Antibody variants against a Flavobacteriaceae RelE/ParE family toxin

This site on a type II toxin-antitoxin system RelE/ParE family toxin from Flavobacteriaceae poses a problem of mixed chemistry. Its helices and neighboring strand present nonpolar side chains interspersed with lysines and acidic residues, so a binder has to cover greasy surface without stranding charges away from water. The binder here is an antibody Fv. All structures are computed, and every effect on binding is a judgment drawn from a modelled interface, not a measurement.

Target sequence: MSFLMKFSNESKLDLIEANTYYLAVSQELSAKFKLDVSETIDRITMNPEHFLKRYRHIKIVFTKVFPFGVHYLVEGDTVFIQRIMHQKRLYQ

Starting design: VH: QVQLQESGPGLVKPSQTLSLTCSFSGFSLSTSPAAIGWIRQPSGKGLEWLAHIDLDDDKNYNPSLKSRLTISKDTSKNQVSLKITSVTAADTAVYFCARELFWRDAFDSWGQGTLVTVSS VL: DIQMTQSTSSLSASVGDRVTITCRASQSISVALNWYQQKPGKAVKLLIYWASRLYSGVPSRFSGSGSGTDYTLTISSLQQEDFATYFCQQRFSGPPTFGQGTKLEIK

Computed backbone of the complex, before any changes:
Amino acid sequence: MSFLMKFSNESKLDLIEANTYYLAVSQELSAKFKLDVSETIDRITMNPEHFLKRYRHIKIVFTKVFPFGVHYLVEGDTVFIQRIMHQKRLYQ
Amino acid sequence: QVQLQESGPGLVKPSQTLSLTCSFSGFSLSTSPAAIGWIRQPSGKGLEWLAHIDLDDDKNYNPSLKSRLTISKDTSKNQVSLKITSVTAADTAVYFCARELFWRDAFDSWGQGTLVTVSS
Amino acid sequence: DIQMTQSTSSLSASVGDRVTITCRASQSISVALNWYQQKPGKAVKLLIYWASRLYSGVPSRFSGSGSGTDYTLTISSLQQEDFATYFCQQRFSGPPTFGQGTKLEIK
Repeated sequence: MSFLMKFSNESKLDLIEANTYYLAVSQELSAKFKLDVSETIDRITMNPEHFLKRYRHIKIVFTKVFPFGVHYLVEGDTVFIQRIMHQKRLYQ
Repeated sequence: QVQLQESGPGLVKPSQTLSLTCSFSGFSLSTSPAAIGWIRQPSGKGLEWLAHIDLDDDKNYNPSLKSRLTISKDTSKNQVSLKITSVTAADTAVYFCARELFWRDAFDSWGQGTLVTVSS
Repeated sequence: DIQMTQSTSSLSASVGDRVTITCRASQSISVALNWYQQKPGKAVKLLIYWASRLYSGVPSRFSGSGSGTDYTLTISSLQQEDFATYFCQQRFSGPPTFGQGTKLEIK
């Protein structure tokens, strides 16, 4: 089953900000970061209900290499990406 | 379902400005971190990326052509336009528009292309 | 700009064959490599992104691999509808650039 993907305005900015930080270090690091995010989103869309809820129906899946959590919820056939947050900011 | 369609003049005289429009449906630049890009292909040749524009109106151009290119969008009409000034026979090509997804860095949906001929 | 080279411009094969198409980048591109299929008069289709990830709806007989400068697209059992031109494209740095294409023809 194919799920639609929608990003909140905050999650779009989260991606841009994080990628800008890694790109300032190197293009290779930026590419690795984007790949890690892409693979994480792919895991979510393969089985969106697989992962445990944290609170308020929001699920969090962490990127494998970089320290980011992808916060999302599922309604119908759509995955709504809410935030892509660095682990240090998880409890702020 | 995502769809893109190019429209253009078909025939343009040398030194004139070529104007192209990409009309798209099934998504909005406001709901996805995506861009619309323009790619062209001269007959029997490879693909050349020209420009793209994203939801934040961030624009990037092929450096070798940048002085001649202008990309713009009309979000109310789901349209992206490209202008190429001072055309020559080298600009004769099929012109495609395509959606690029930010997190995949790939053109996942393409129009069928529109042929533009620059008569010498 | 990063140059993408597909050393084979045309390849002949039969239905059922295993086909491999190669692509070389002028510098390492950290798997930021896409594969596309083009047929005359048709919209271009994305097959593979990030070198090896299969795009949704693409048949599993397609696969991609590679790292650094060297990348391959493999079709494990060629079907009639797979006769087309295949392009690689880098998205690592600078303007996106494409290989010249490899036309896959019926033998």

The prefixes H: and L: mark the binder's heavy and light chains, and residues without a prefix belong to the target. Numbering runs sequentially along each chain and follows no antibody scheme.

In the starting design, CDR-H1 lies against target Phe7 and Lys12, while CDR-H3 reaches Phe7, Leu15 and the helical stretch from Lys34 to Asp42. The light chain meets the target from Gln27 to Asp42, mainly through CDR-L2 and CDR-L3. Each variant adds one mutation to the best design so far and is compared with it.

Once H:Arg104Leu is made, the binder is predicted to grip the target more loosely than the starting design does. The CDR-H3 arginine forms a salt bridge with target Asp42, which leucine cannot do. The variant has no reliably modelled pose, so the lost charge pair is a likely explanation only. Arginine stays.

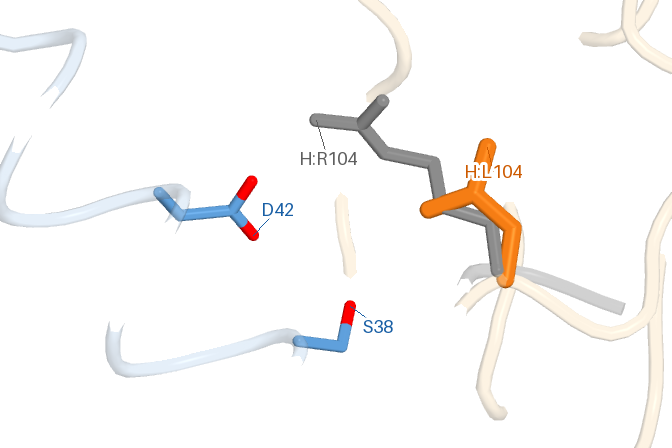
H:Arg104Leu beside target Ser38 and Asp42, with the old side chain in gray, the new one in orange and the target's residues in blue. Throughout, dashed lines are the polar contacts of just the one model drawn; the discussion ignores those that don't recur across predictions.

H:Leu55Phe, when placed in the starting design, favorably shifts predicted binding. The CDR-H2 leucine only grazes target Lys12, whereas phenylalanine lies against both Lys12 and Ile16. Nearby, the backbone of H:Leu29 gains a hydrogen bond to Lys12, and H:Asp56 settles against Ile16. The ring probably covers nonpolar surface on the isoleucine and the lysine's carbon chain that leucine leaves open. This mutation is carried forward.

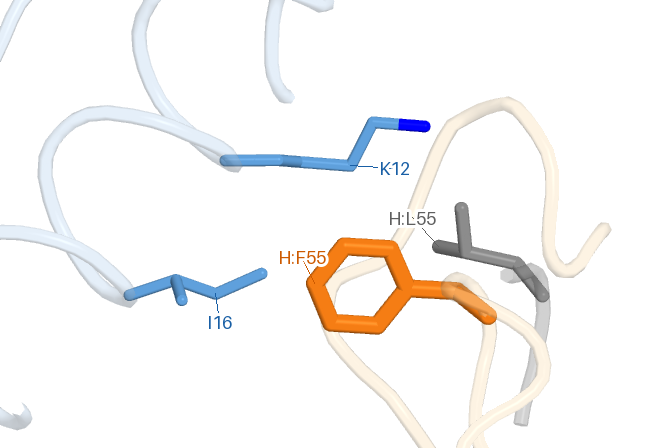
H:Leu55Phe with target Lys12 and Ile16.

After L:Trp50Val, the computed affinity for the target is lower. The CDR-L2 tryptophan spans target Ala31, Lys34 and Leu35, but valine reaches only Leu35, and L:Phe92 also loses its contact with Ala31. Nonpolar character alone seems insufficient here, where a broad ring can bridge successive turns of the helix. Tryptophan is retained.

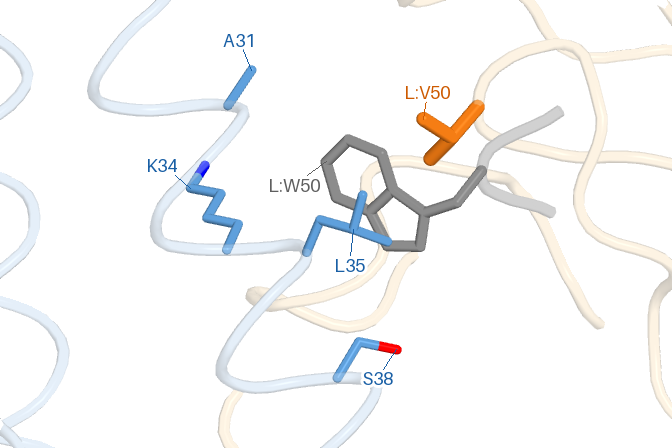
L:Trp50Val with target Ala31, Lys34, Leu35 and Ser38.

The predicted verdict on L:Ser30Lys is greatly reduced binding. The CDR-L1 serine makes only glancing contact with target Glu28. A lysine might seem a natural partner for that acid, yet the variant cannot be placed on the target with confidence. Crowding or repulsion from nearby target Lys32 is possible, but the contacts do not explain the result. Serine stays.

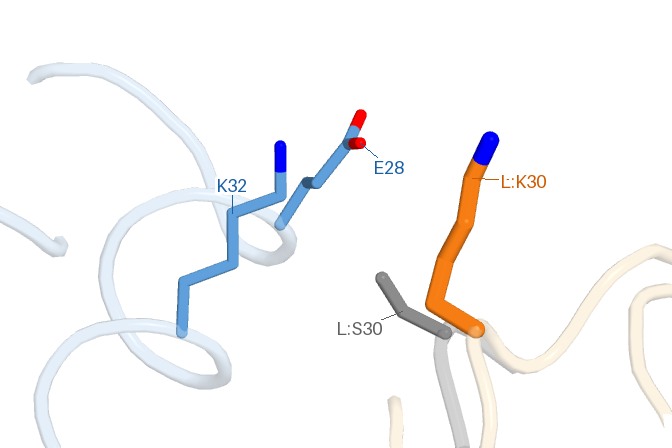
L:Ser30Lys with target Glu28 and Lys32.

Given H:Trp103Glu, the model would expect binding that is sharply diminished. This CDR-H3 tryptophan rests against target Phe7, Ser38 and Ile41, where strand meets helix. With glutamate, no dependable pose emerges. A carboxylate would presumably pay heavily for shedding water against this largely nonpolar patch, and the mutation is dropped.

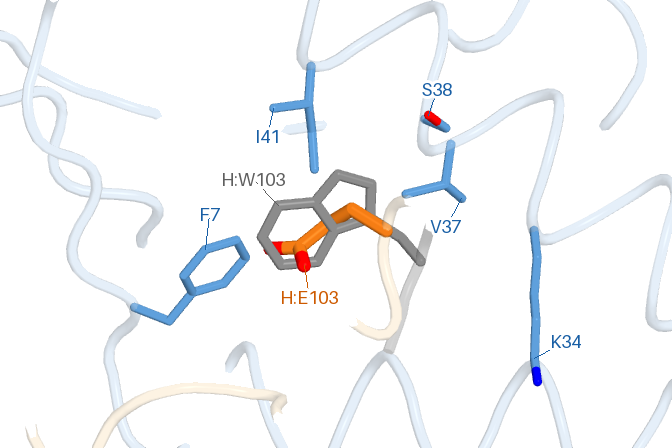
H:Trp103Glu laid onto the earlier design's pose, with target Phe7, Lys34, Val37, Ser38 and Ile41.

Once H:Trp103Arg is made, the binder is expected to grip the target far more loosely than the best design so far does. Again the binding geometry is uncertain, with nothing established in place of tryptophan's contacts to target Phe7, Ser38 and Ile41. Since both signs of charge fare badly, the trouble is more plausibly polarity than one particular repulsion. Tryptophan stays.

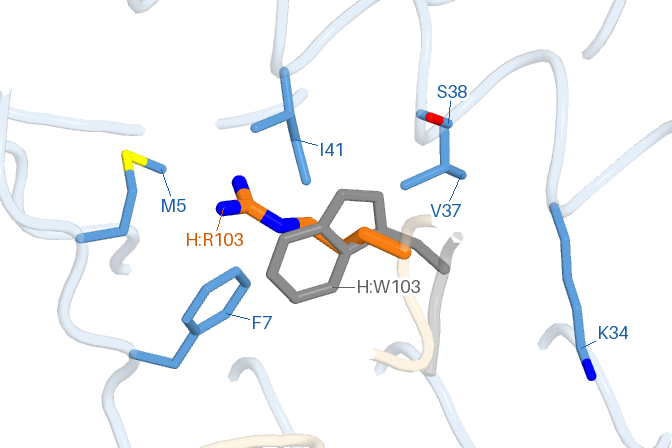
H:Trp103Arg laid onto the earlier design's pose, with target Met5, Phe7, Lys34, Val37, Ser38 and Ile41.

H:Asp54Asn, when placed in the best design so far, favorably shifts modelled binding. The CDR-H2 aspartate has no persistent contact with the target, and asparagine merely brushes Ile16, which hardly accounts for the gain. One possibility is that a neutral amide of similar shape is easier to hold beside a nonpolar residue than a carboxylate is. The mutation is carried forward alongside H:Leu55Phe.

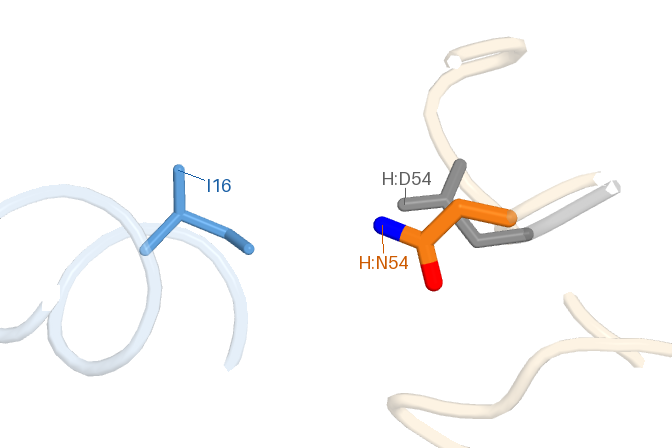
H:Asp54Asn with target Ile16.

After L:Phe92Asn, the predicted affinity is much lower. The CDR-L3 phenylalanine covers target Gln27, Glu28 and Ala31, while asparagine scarcely reaches Gln27. Its neighbor L:Ser93 also loses its packing against Gln27, and a new contact between L:Arg53 and target Leu35 does not compensate. The ring appears to seat this loop on the helix, and it is kept.

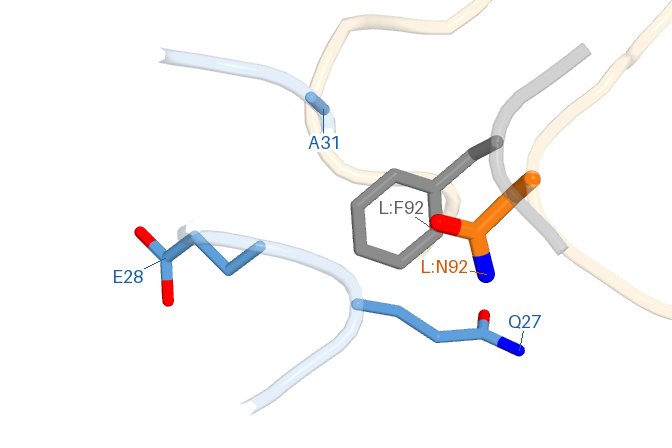
L:Phe92Asn with target Gln27, Glu28 and Ala31.

The computed verdict on H:Trp103Val is essentially unchanged binding. Valine gives up tryptophan's contacts with target Phe7 and Ile41 and sits against Lys34, Val37 and Ser38, while L:Arg53 loses its salt bridge to Asp42. Set beside glutamate and arginine, this suggests that nonpolar character matters more than size here, since a small greasy side chain can find other packing. With no gain, tryptophan remains.

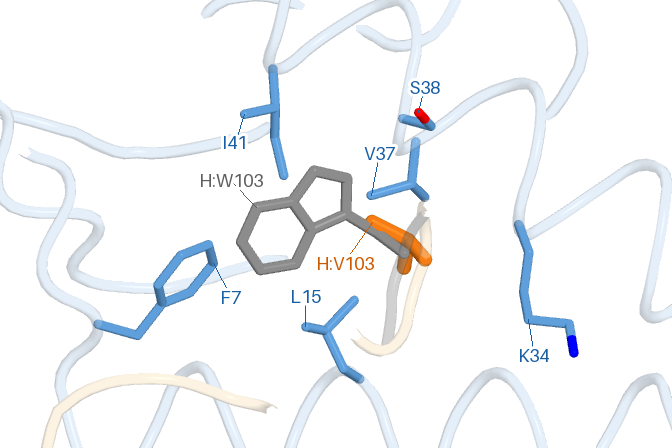
H:Trp103Val with target Phe7, Leu15, Lys34, Val37, Ser38 and Ile41.

Given H:Asp105Leu, the model would expect binding that is about unaltered. The CDR-H3 aspartate both lies against target Lys34 and forms a salt bridge with it, and leucine keeps only the packing. The charge pair apparently adds little net benefit, perhaps because its attraction is offset by the cost of removing water from the charges. The mutation is not adopted.

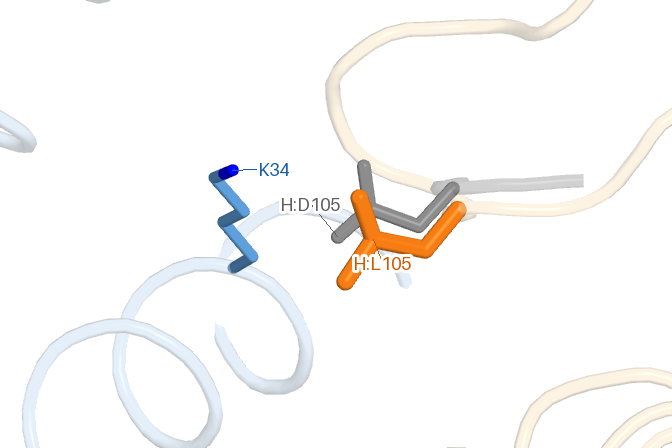
H:Asp105Leu with target Lys34.

Once H:Trp103Ser is made, the binder is predicted to hold the target much more loosely than the best design so far does. Tryptophan's fit against target Phe7, Ser38 and Ile41 gives way to a complex that cannot be modelled reliably. Serine is uncharged, and the small valine is tolerated, so the likeliest fault it shares with glutamate and arginine is a failure to supply suitable nonpolar packing. Tryptophan is kept.

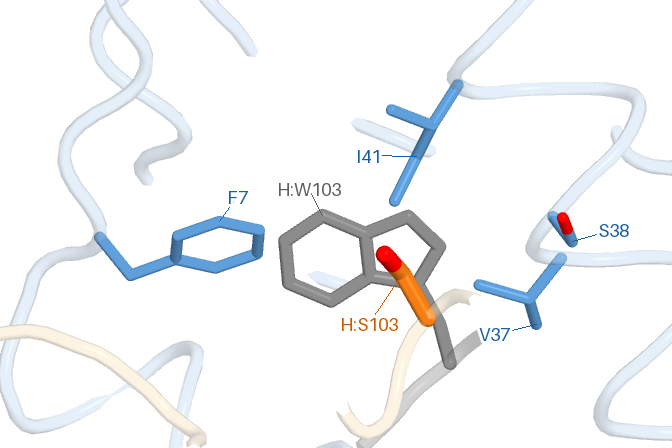
H:Trp103Ser laid onto the earlier design's pose, with target Phe7, Val37, Ser38 and Ile41.

H:Ser32Arg, when placed in the best design so far, unfavorably shifts predicted binding. The CDR-H1 serine lightly touches target Lys12, and arginine skims Met5 and Lys12 without forming a firm contact. It may be bringing bulk and positive charge near a lysine for little in return. Serine stays.

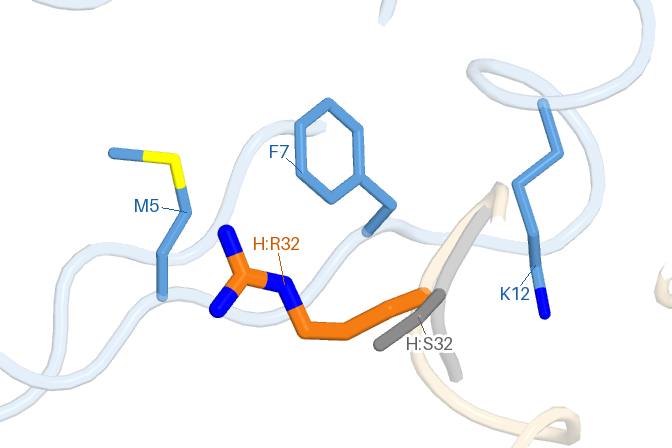
H:Ser32Arg with target Met5, Phe7 and Lys12.

After L:Phe92Ser, the modelled affinity is far lower. The ring's packing across target Gln27, Glu28 and Ala31 shrinks to a faint contact with Gln27, and L:Arg53 loses its salt bridge to Asp42. Serine and asparagine have different side effects but forfeit the same packing, which points to that loss as the common cause. Phenylalanine is retained.

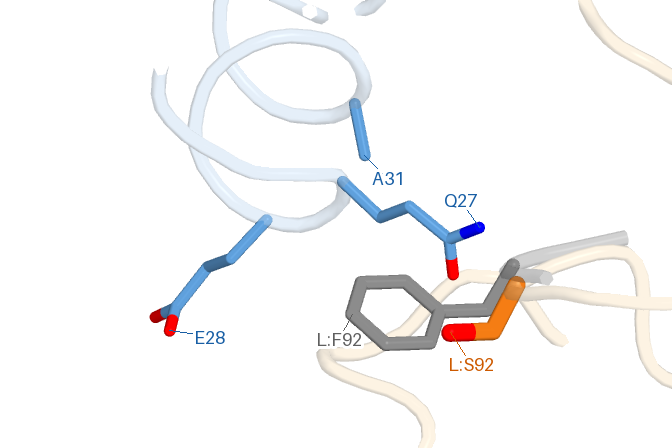
L:Phe92Ser with target Gln27, Glu28 and Ala31.

The predicted verdict on H:Asp105Trp is improved binding. Like leucine, tryptophan keeps the packing against target Lys34 without the salt bridge, and here the surrounding contacts shift too. H:Trp103 gains contact with Met5 and recovers a backbone hydrogen bond to Ser38 seen in the starting design, and L:Trp50 gains a hydrogen bond to Ser38. Meanwhile H:Phe102 loses its packing against Leu15, Asn19 and Lys34. Because leucine makes no clear difference, the benefit probably comes from the large ring and the resettling around it, more than from removing the charge. This mutation is carried forward.

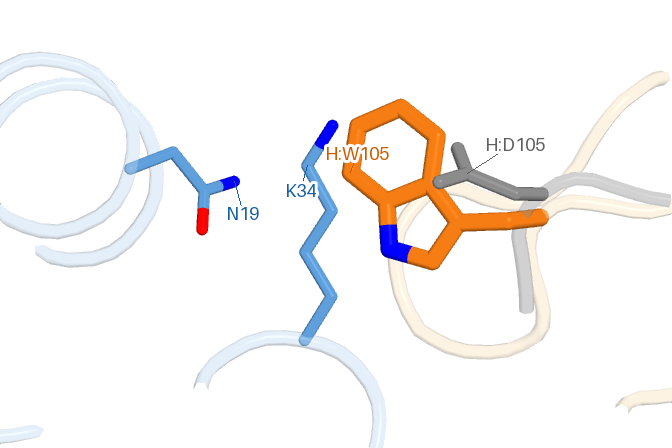
H:Asp105Trp with target Asn19 and Lys34.

Given H:Asp56Gly, the model would expect binding that is diminished. The CDR-H2 aspartate leans on target Ile16, whereas glycine keeps no lasting contact with the target. Even a charged residue can contribute through packing, and glycine may also loosen the loop that presents H:Phe55. Aspartate stays.

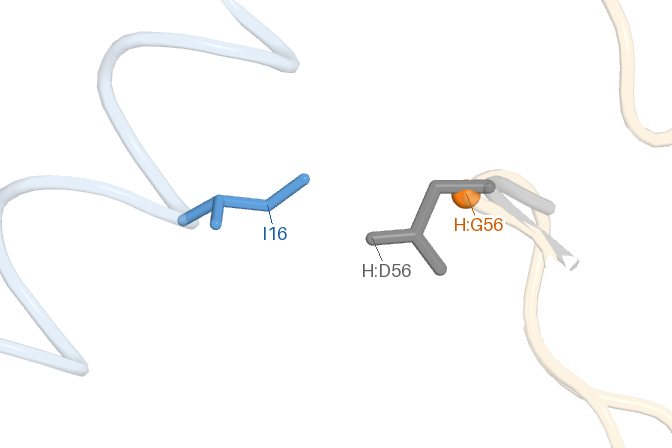
H:Asp56Gly with target Ile16.

Once L:Arg53Lys is made, the binder is expected to grip the target about as tightly as the best design so far does. The CDR-L2 arginine lies against target Glu39 and Asp42 and forms salt bridges with them, while lysine keeps these interactions with Glu39 alone. A positive charge paired with Glu39 seems sufficient, possibly because H:Arg104 also serves Asp42. Arginine remains in place.

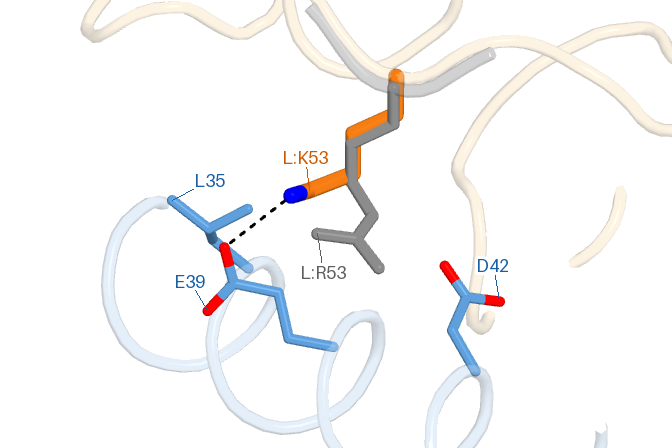
L:Arg53Lys with target Leu35, Glu39 and Asp42.

H:Phe55Trp, when placed in the best design so far, unfavorably shifts computed binding. Both rings rest against target Lys12 and Ile16, so the contacts alone do not explain the difference. With leucine and tryptophan each ranking below phenylalanine, the position seems to reward a particular size and shape more than sheer nonpolar bulk. Phenylalanine is kept.

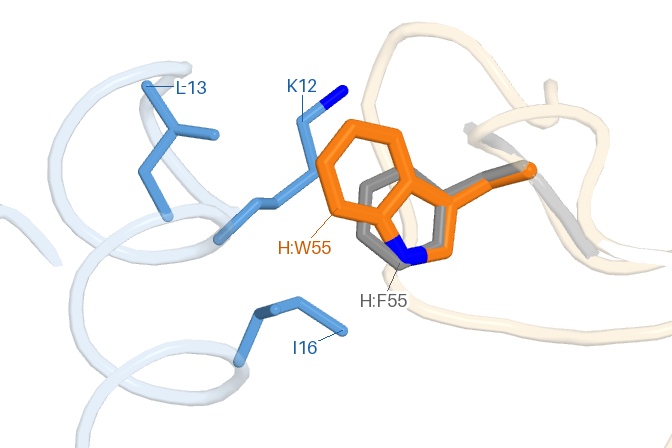
H:Phe55Trp with target Lys12, Leu13 and Ile16.

The best design overall carries H:Asp54Asn, H:Leu55Phe and H:Asp105Trp, with the light chain unchanged. It is predicted to bind far better than the starting design, and its interface is modelled with confidence.

Final design: VH: QVQLQESGPGLVKPSQTLSLTCSFSGFSLSTSPAAIGWIRQPSGKGLEWLAHINFDDDKNYNPSLKSRLTISKDTSKNQVSLKITSVTAADTAVYFCARELFWRWAFDSWGQGTLVTVSS VL: DIQMTQSTSSLSASVGDRVTITCRASQSISVALNWYQQKPGKAVKLLIYWASRLYSGVPSRFSGSGSGTDYTLTISSLQQEDFATYFCQQRFSGPPTFGQGTKLEIK

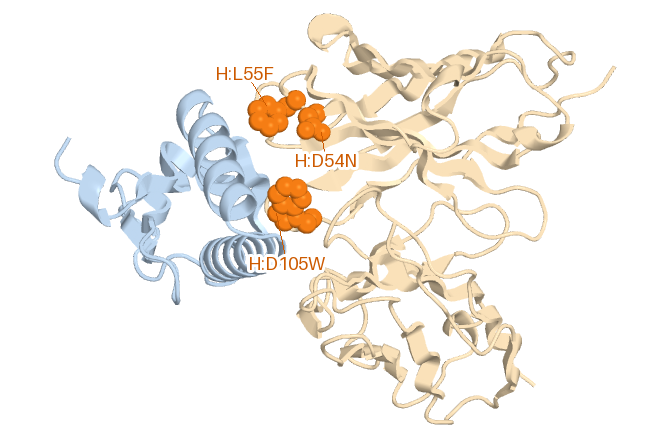
The whole final complex, with the target in pale blue, the binder in pale orange and the side chains that differ from the start as orange spheres.

The predictions favor a binder that lays nonpolar side chains, mostly aromatic, across this site. H:103 needs nonpolar character, supplied either by tryptophan against target Met5, Phe7 and Ile41 or by valine further along the helix. Phenylalanine is preferred at H:55 against Lys12 and Ile16, flanked by a neutral asparagine at H:54 and a side chain at H:56 that reaches Ile16. Tryptophan is favored at H:105 against Lys34, where a salt bridge appears dispensable. On the light chain, the broad rings of L:Trp50 and L:Phe92 cover the helical surface from Gln27 to Ser38.

The favored polar contacts are H:Arg104 paired with target Asp42 and either arginine or lysine at L:53 paired with Glu39. The final model also has hydrogen bonds from the CDR-H1 backbone to Phe7 and Lys12 and from L:Tyr49 to Asp42, though no variant tests these directly. The predictions argue against charged or small polar residues at H:103, small replacements for the rings at L:50 and L:92, leucine at H:104, tryptophan at H:55, glycine at H:56, and long basic side chains in place of the serines at L:30 and H:32 on the rim of the interface.